Designing a nanobody against RelE

The target is the bacterial addiction module toxin RelE: MKVIKILPVRFYQEESGAIPVLKWLRELSKEDRKIIGDDIKVVQKDWSVGIGTSLVKSLGKSLWEVRSRLDNRIARILFCIESGEIILLHGFIKKTQKTPIQEIDLAIKRMKNYKRIL

The starting nanobody, numbered sequentially along its chain: DVQLVESGGGLVQAGGSLRLSCAASGFTFDEESMYWGRQAPGKGREWVSGIIGGFDSTAYASSVKGRFTISRDNAKNTLYLQMNNLKPEDTALYYCVKDKDDGFNIDQLSDEYNYWGQGTQVTVSS

Here is the predicted structure of the unmutated complex.
């Protein structure tokens, strides 16, 4: 029997107190938020034992994305792993197959800031 | 209707610990976001810690991070705040809070956006 270790999730929080991923989620429908939330729960449960590439993709530079299918849209939540926790950095919706560089750059900026103030 | 009843407050020496409880009813507990707020004498309301519904993600104000732990027991419809290493500046009336929407008004500390409990007093002596 495998022991499943569920990783905690933290939302990146700016020094102002703002939580960008929460603000973004608030702009989505309740149904979309539930799909995204369920996918994050899968990442929480499966990270330590291996997770399928259809849900999570490496973006390099210690950055990852969760890909949630919302009808004919794809929500992408960029995250990193820090001290055994999933840190949600940035969320957006794009139909394009490739994650735009400005979204990656924003997530990297937040990841570096998060690590600096730990 | 939404009802939030806090308990577990009290007088404690600095460095001590308390655990607050909030009994909740009137909504689907495990899918809604909830949080703790507090109000010190003569000051405005302050957001302390929240749990985002659906996947139990937690967030903390910088003033309490590392010392306070939010949790919930969905079977008992109860929200908890474990407070360790308490300081005199933690002295406040602590409120259990439920967002009137989907729990994404974490920085909106008014009755317009939230249901608030009656509060439980925490007093930390030096």
């Amino acid at each position: 029997m495998k022991v499943i270790k569920i990783l905690p999730v933290r939302f990146y929080q700016e020094e102002s107190g703002a939580i960008p991923v929460l603000k973004w989620l608030r702009e989505l429908s309740k149904e979309d938020r539930k799909i995204i939330g369920d996918d994050i729960k899968v990442v929480q449960k499966d990270w330590s034992v291996g997770i399928g590439t259809s849900l999570v993709k490496s973006l390099g530079k210690s950055l990852w994305e969760v890909r949630s299918r919302l009808d004919n849209r794809i929500a992408r939540i960029l995250f990193c792993i820090e001290s055994g926790e999933i840190i949600l950095l940035h969320g957006f919706i794009k139909k394009t197959q490739k994650t735009p560089i400005q979204e990656i750059d924003l997530a990297i900026k937040r990841m570096k800031n998060y690590k600096r103030i730990l | 209707d939404v009802q939030l009843v806090e308990s577990g407050g009290g007088l404690v020496q600095a460095g001590g610990s308390l655990r607050l409880s909030c009994a909740a009813s009137g909504f689907t507990f495990d899918e809604e976001s909830m949080y703790w707020g507090r109000q010190a004498p003569g000051k405005g309301r302050e957001w302390v810690s929240g749990i985002i519904g659906g996947f139990d993600s937690t967030a903390y104000a910088s003033s309490v991070k590392g010392r306070f732990t939010i949790s919930r027991d969905n079977a008992k419809n109860t929200l908890y705040l474990q407070m360790n290493n308490l300081k005199p500046e933690d002295t406040a009336l602590y409120y259990c809070v439920k967002d009137k929407d989907d729990g994404f008004n974490i920085d909106q500390l008014s009755d317009e956006y939230n249901y608030w409990g009656q509060g439980t007093q925490v007093t930390v002596s030096s």

Every structure and binding outcome here is a prediction, and nothing has been measured.

1. Note the combination I52H, D102E and F104Y: it weakens predicted affinity. In the starting binder, I52 in CDR2 rests on target F11 and L22. In CDR3, F104 lies against target L22 and L25, while D102 grazes K30 and R33. The mutant has no reliable pose. Histidine may be too polar for that hydrophobic patch, but the three effects cannot be separated.

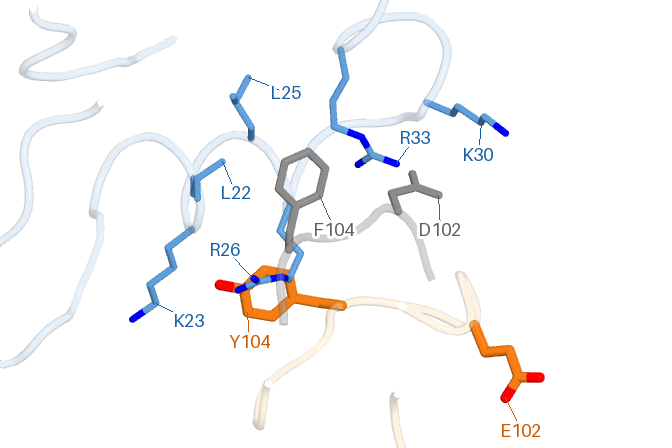
F104Y and D102E overlaid on the earlier pose near target L22, L25, K30 and R33, with old side chains gray, new ones orange and target residues blue. Each close-up shows one of several predicted models, with close polar atoms joined by dashes; the description keeps to bonds found in a majority of the models.

2. F104Y alone, placed in the starting design, shifts modelled binding favorably. The ring keeps target L22 and L25, reaches R26 and R33, and hydrogen-bonds to R26 through its backbone. Binder D101 gains a salt bridge to R33, and Q108 settles against R26. Tyrosine plausibly suits this border between leucines and arginines. This mutant becomes the current lead.

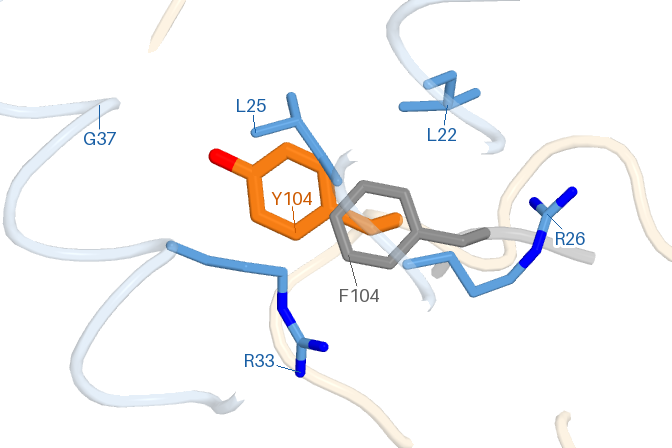
F104Y beside target L22, L25, R26 and R33.

3. Consider Q108Y. Predicted affinity falls far below that of the current lead, which we keep. The CDR3 glutamine lies against target R26, and with tyrosine there the binder cannot be placed with confidence. That one contact does little to explain so large a drop.

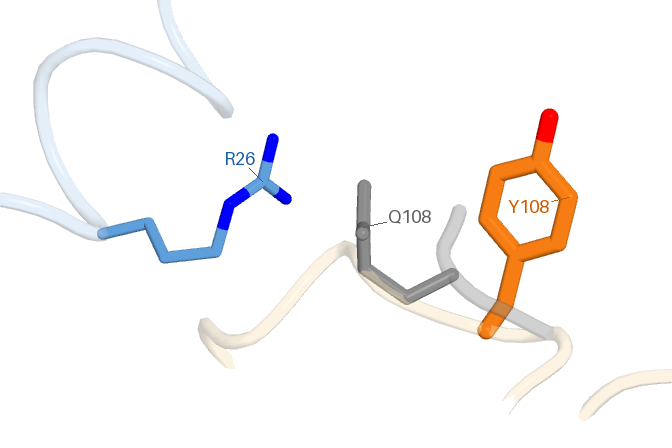
Q108Y overlaid on the earlier pose, next to target R26.

4. Together, I52V, Q108Y, E112A and Y113D improve predicted affinity and give a new lead. Binder I52 was touching only target F11, whereas the smaller valine meets L22 too. Y108 gives up the R26 contact, and CDR3 positions 112 and 113 have no stable partner before or after. Binder D107 gains target I19, while the T58 hydrogen bond to R10 and the D101 bridge to R33 disappear. No single mutation can be credited, but the effect of Y108 evidently depends on context.

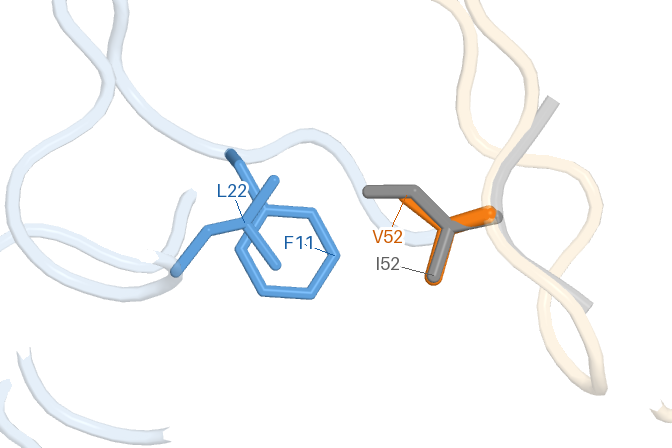
I52V with target F11 and L22.

5. D102G, D107F and N114Y, placed in the current lead, shift computed binding very unfavorably and leave no dependable pose. All are in CDR3. D102 forms a salt bridge with target R33, D107 forms one with R26 while touching I19, and N114 has no regular partner. Removing both carboxylates at once may leave those arginines poorly compensated.

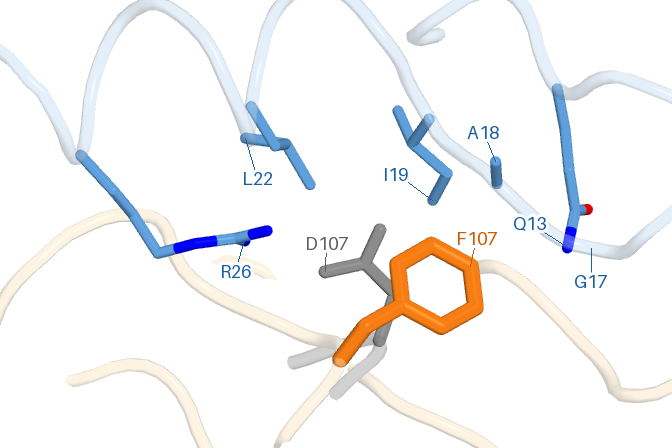
D107F overlaid on the earlier pose near target I19, L22 and R26.

6. Consider V52S, T58M and Y104G. Predicted affinity is greatly lowered, and no convincing complex emerges. Serine replaces the valine on target F11 and L22, and glycine deletes the ring lying on L22, L25 and R33. Binder T58, in CDR2, only brushes target R10. The lost hydrophobic surface is the likeliest cause.

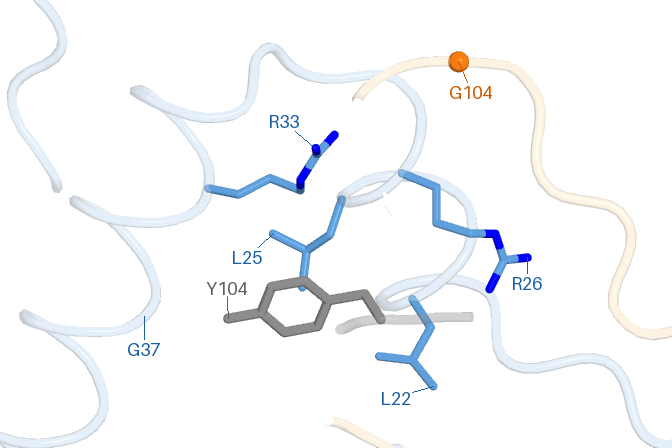
Y104G overlaid on the earlier pose among target L22, L25, R26 and R33.

7. Note E32D, N105S and I106F: jointly they improve modelled affinity, and we carry all three forward. Position 32, in CDR1, makes no lasting contact either way. In CDR3, N105 merely skimmed target R26, but the compact serine nestles against L25 and R26 and hydrogen-bonds to the backbone of L22 and R26. F106 inherits the L22 contact. Binder Y104 leaves the leucines and gains target K34, D101 takes over the R33 bridge from D102, and K100 comes near the like-charged R26. The loop appears to reseat on the helix.

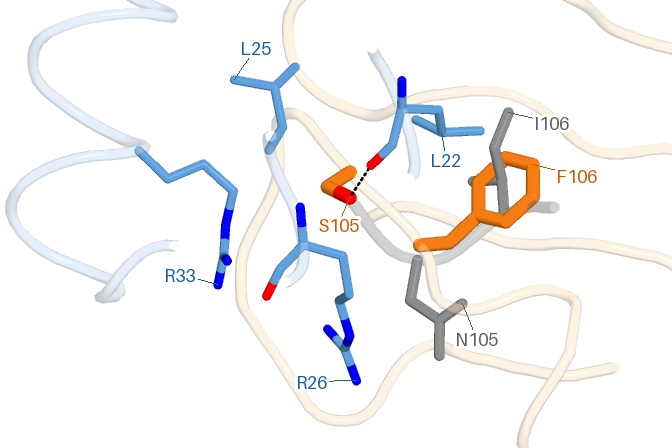
N105S and I106F near target L22, L25 and R26, with the old binder overlaid on the new pose.

8. A59V, placed in the current lead, shifts predicted binding favorably and is kept. This CDR2 alanine hardly reaches I19 in a target loop, whereas valine sits against it. The added hydrophobic contact seems to outweigh binder Y108 losing its packing and hydrogen bond with I19.

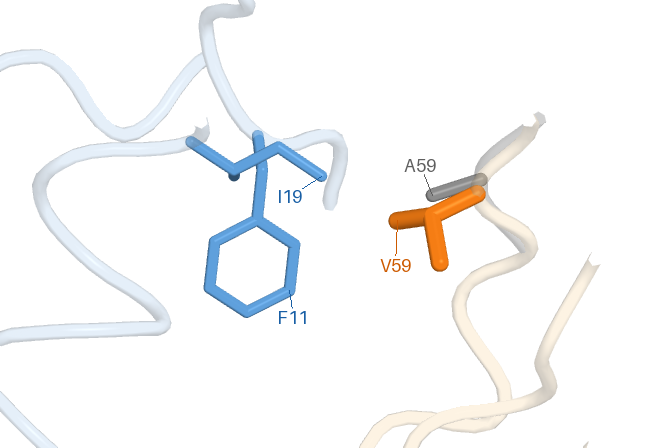
A59V with target F11 and I19.

9. Consider S110D. Computed affinity is about the same, so the lead stands. Neither side chain at this CDR3 position engages the target consistently, and the new charge finds no partner.

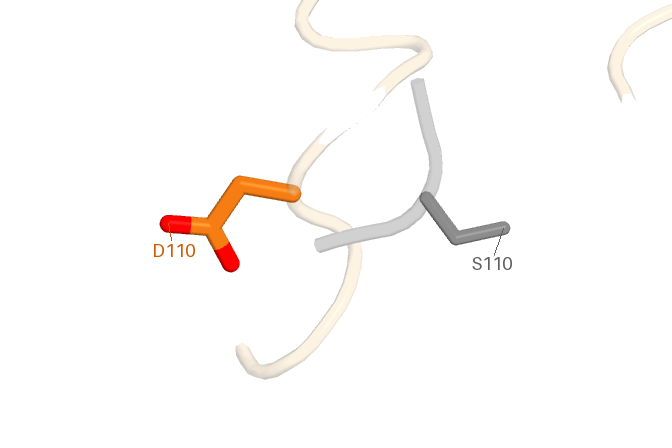
S110D, with the old binder overlaid on the new pose and no target residue close enough to draw.

10. Note E31D: it leaves predicted affinity essentially as is, and we retain E31. The mutation shortens a CDR1 acid that has no sustained contact in either form.

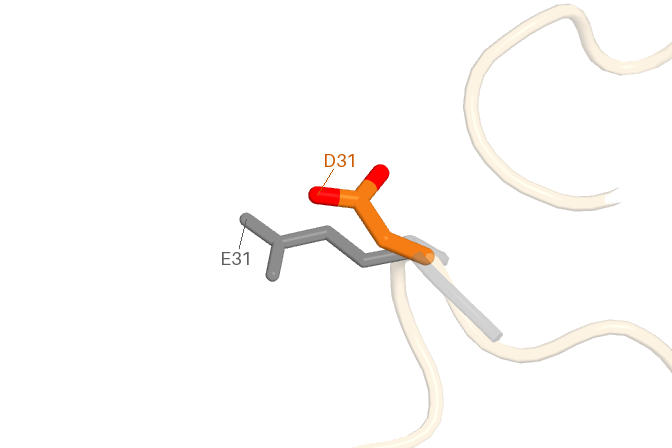
E31D, with no target residue close enough to draw.

11. Y104K, placed in the current lead, shifts modelled binding sharply for the worse. By now the tyrosine lies along target R33, K34, G37, D38 and K41 and hydrogen-bonds to D38. With lysine there is no trustworthy pose. Although it could in principle pair with D38, it probably misses the ring's broad surface and is repelled by the basic neighbors.

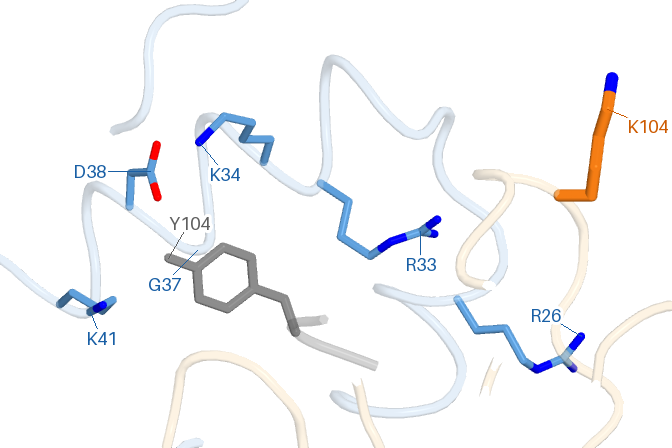
Y104K overlaid on the earlier pose beside target R33, K34, G37, D38 and K41.

12. Consider D30E in the binder. Predicted affinity is neither appreciably raised nor lowered, and the lead is unchanged. Here too, a CDR1 acid keeps its charge and has no steady contact at either length.

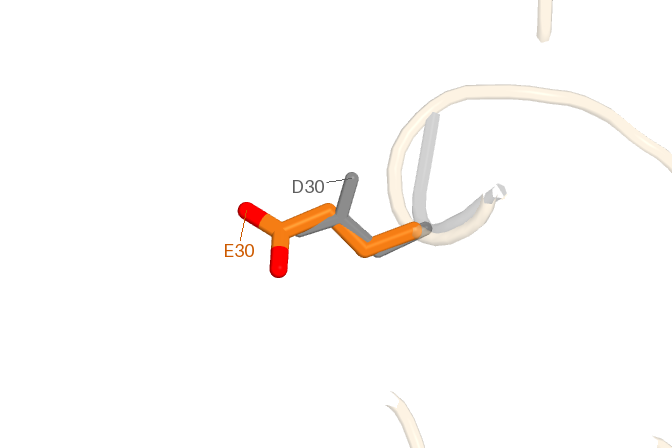
D30E, with no target residue close enough to draw.

13. Note V52T, Y104D and F106Y: together they greatly weaken predicted affinity, and the pose becomes uncertain. Threonine brings a hydroxyl to the contact with target F11 and L22, and Y106 brings another to the ring on L22. Aspartate at 104 might suit the basic helix, but it removes the ring and could repel target D38. Any of these may contribute.

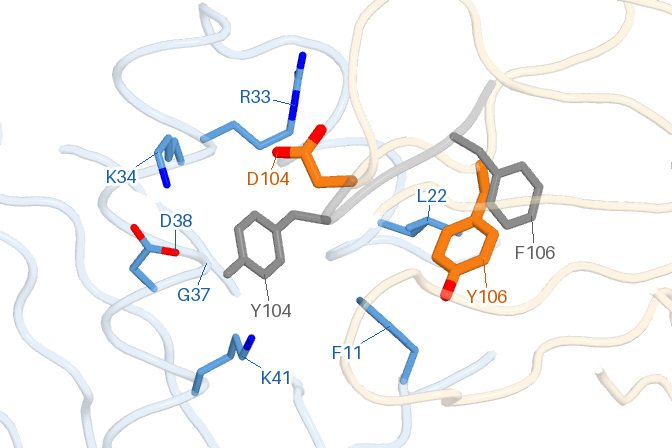
Y104D and F106Y overlaid on the earlier pose near target L22, R33, D38 and K41.

14. V59L, D101K and F106W, placed in the current lead, shift computed binding very unfavorably. Binder L59 still touches target I19, and W106 adds I19 to its L22 contact. But D101 lay against target K30 and bridged to R33, whereas K101 presses on R26 with its positive charge near both arginines. Binder T58 and Y108 gain contacts, while W47 loses target I19, F55 loses V9 and Y60 loses its hydrogen bond to Q13. I suspect the charge reversal, though the added bulk may also matter.

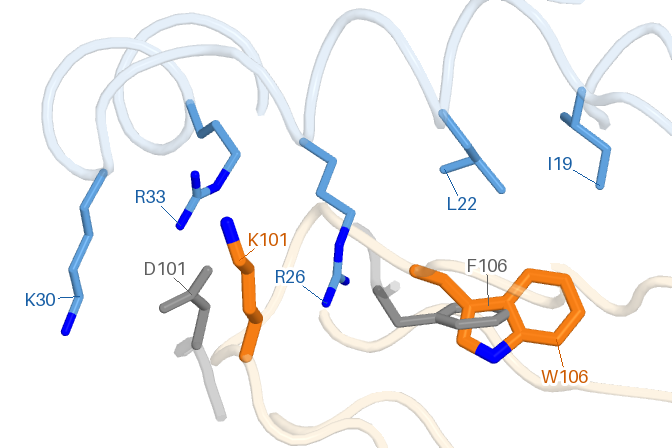
F106W and D101K near target I19, L22, R26, K30 and R33.

15. Consider V52I, S57A and S105N. Predicted affinity is far lower than the lead's. Binder I52 keeps target F11 but loses L22. A57 touches V9 and F11 but cannot make serine's hydrogen bond to the V9 backbone. N105 leaves L25 and R26 and only grazes R33. New contacts through binder F55, T58 and F106 apparently fail to compensate, especially as W47 loses I19, D101 its R33 bridge and Y104 its bond to D38.

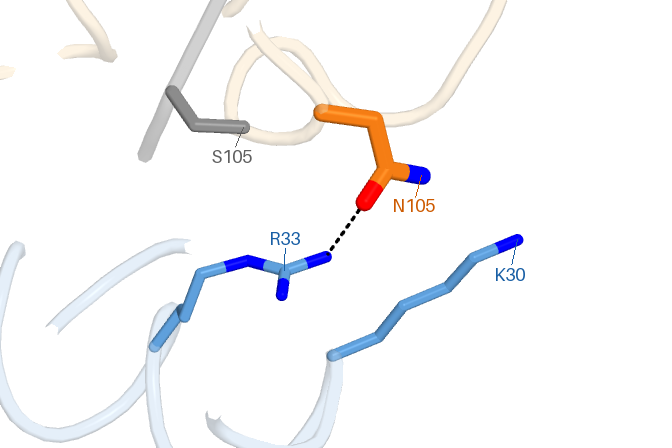
S105N near target K30 and R33, with the old binder overlaid on the new pose.

16. Note D102G, D111G and N114D: they improve predicted affinity and are kept. None of these CDR3 positions had a stable contact in the lead, so D102 has no bridge to lose this time, and afterwards only D114 brushes target R26. Elsewhere, binder D101 settles against R26, and Y108 regains its packing and hydrogen bond with I19. The glycines may let the loop adjust, but the benefit looks indirect.

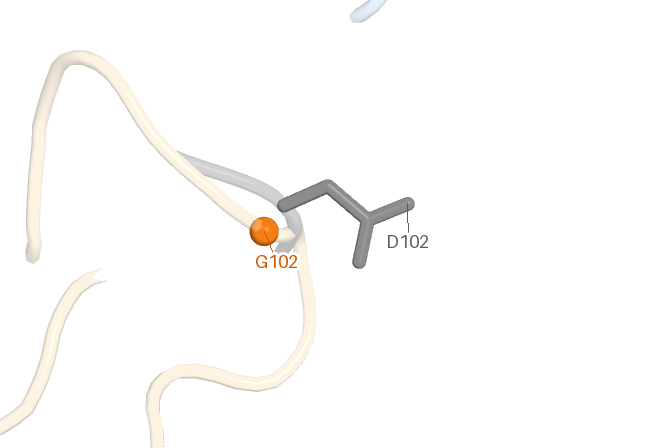
D102G, with no target residue close enough to draw.

Mutant 16 is the best design overall, with a confidently modelled interface and far better predicted binding than the start: DVQLVESGGGLVQAGGSLRLSCAASGFTFDEDSMYWGRQAPGKGREWVSGIVGGFDSTVYASSVKGRFTISRDNAKNTLYLQMNNLKPEDTALYYCVKDKDGGYSFDYLSGADDYWGQGTQVTVSS

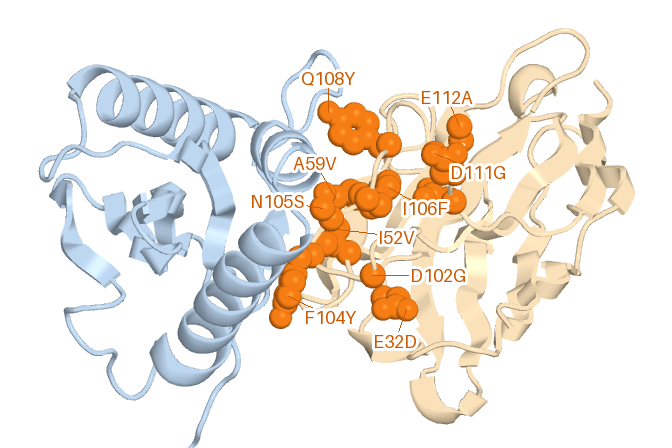
The final complex, with the target pale blue, the binder pale orange and side chains that differ from the start shown as orange spheres.

Against RelE, the predictions favor close hydrophobic packing on target V9, F11, I19 and L22. The binder supplies it with valines at 52 and 59, phenylalanines at 55 and 106, Y108 and framework W47. They also favor serines at 57 and 105, small enough to hydrogen-bond to the target backbone. Tyrosine is preferred at 104, lying along the helix from target R33 to K41 and bonding to D38. Target R26 and R33 call for acids, with binder D99 bridging to R26 and D101 to both.

The models argue against losing the ring at 104, whose replacement by lysine is very costly by itself. Polar residues at 52, lysine at 101 and phenylalanine at 107 also look worth avoiding, though each was seen only in combination. Swapping one acid for another at binder positions 30 or 31, or adding one at 110, is expected to change little.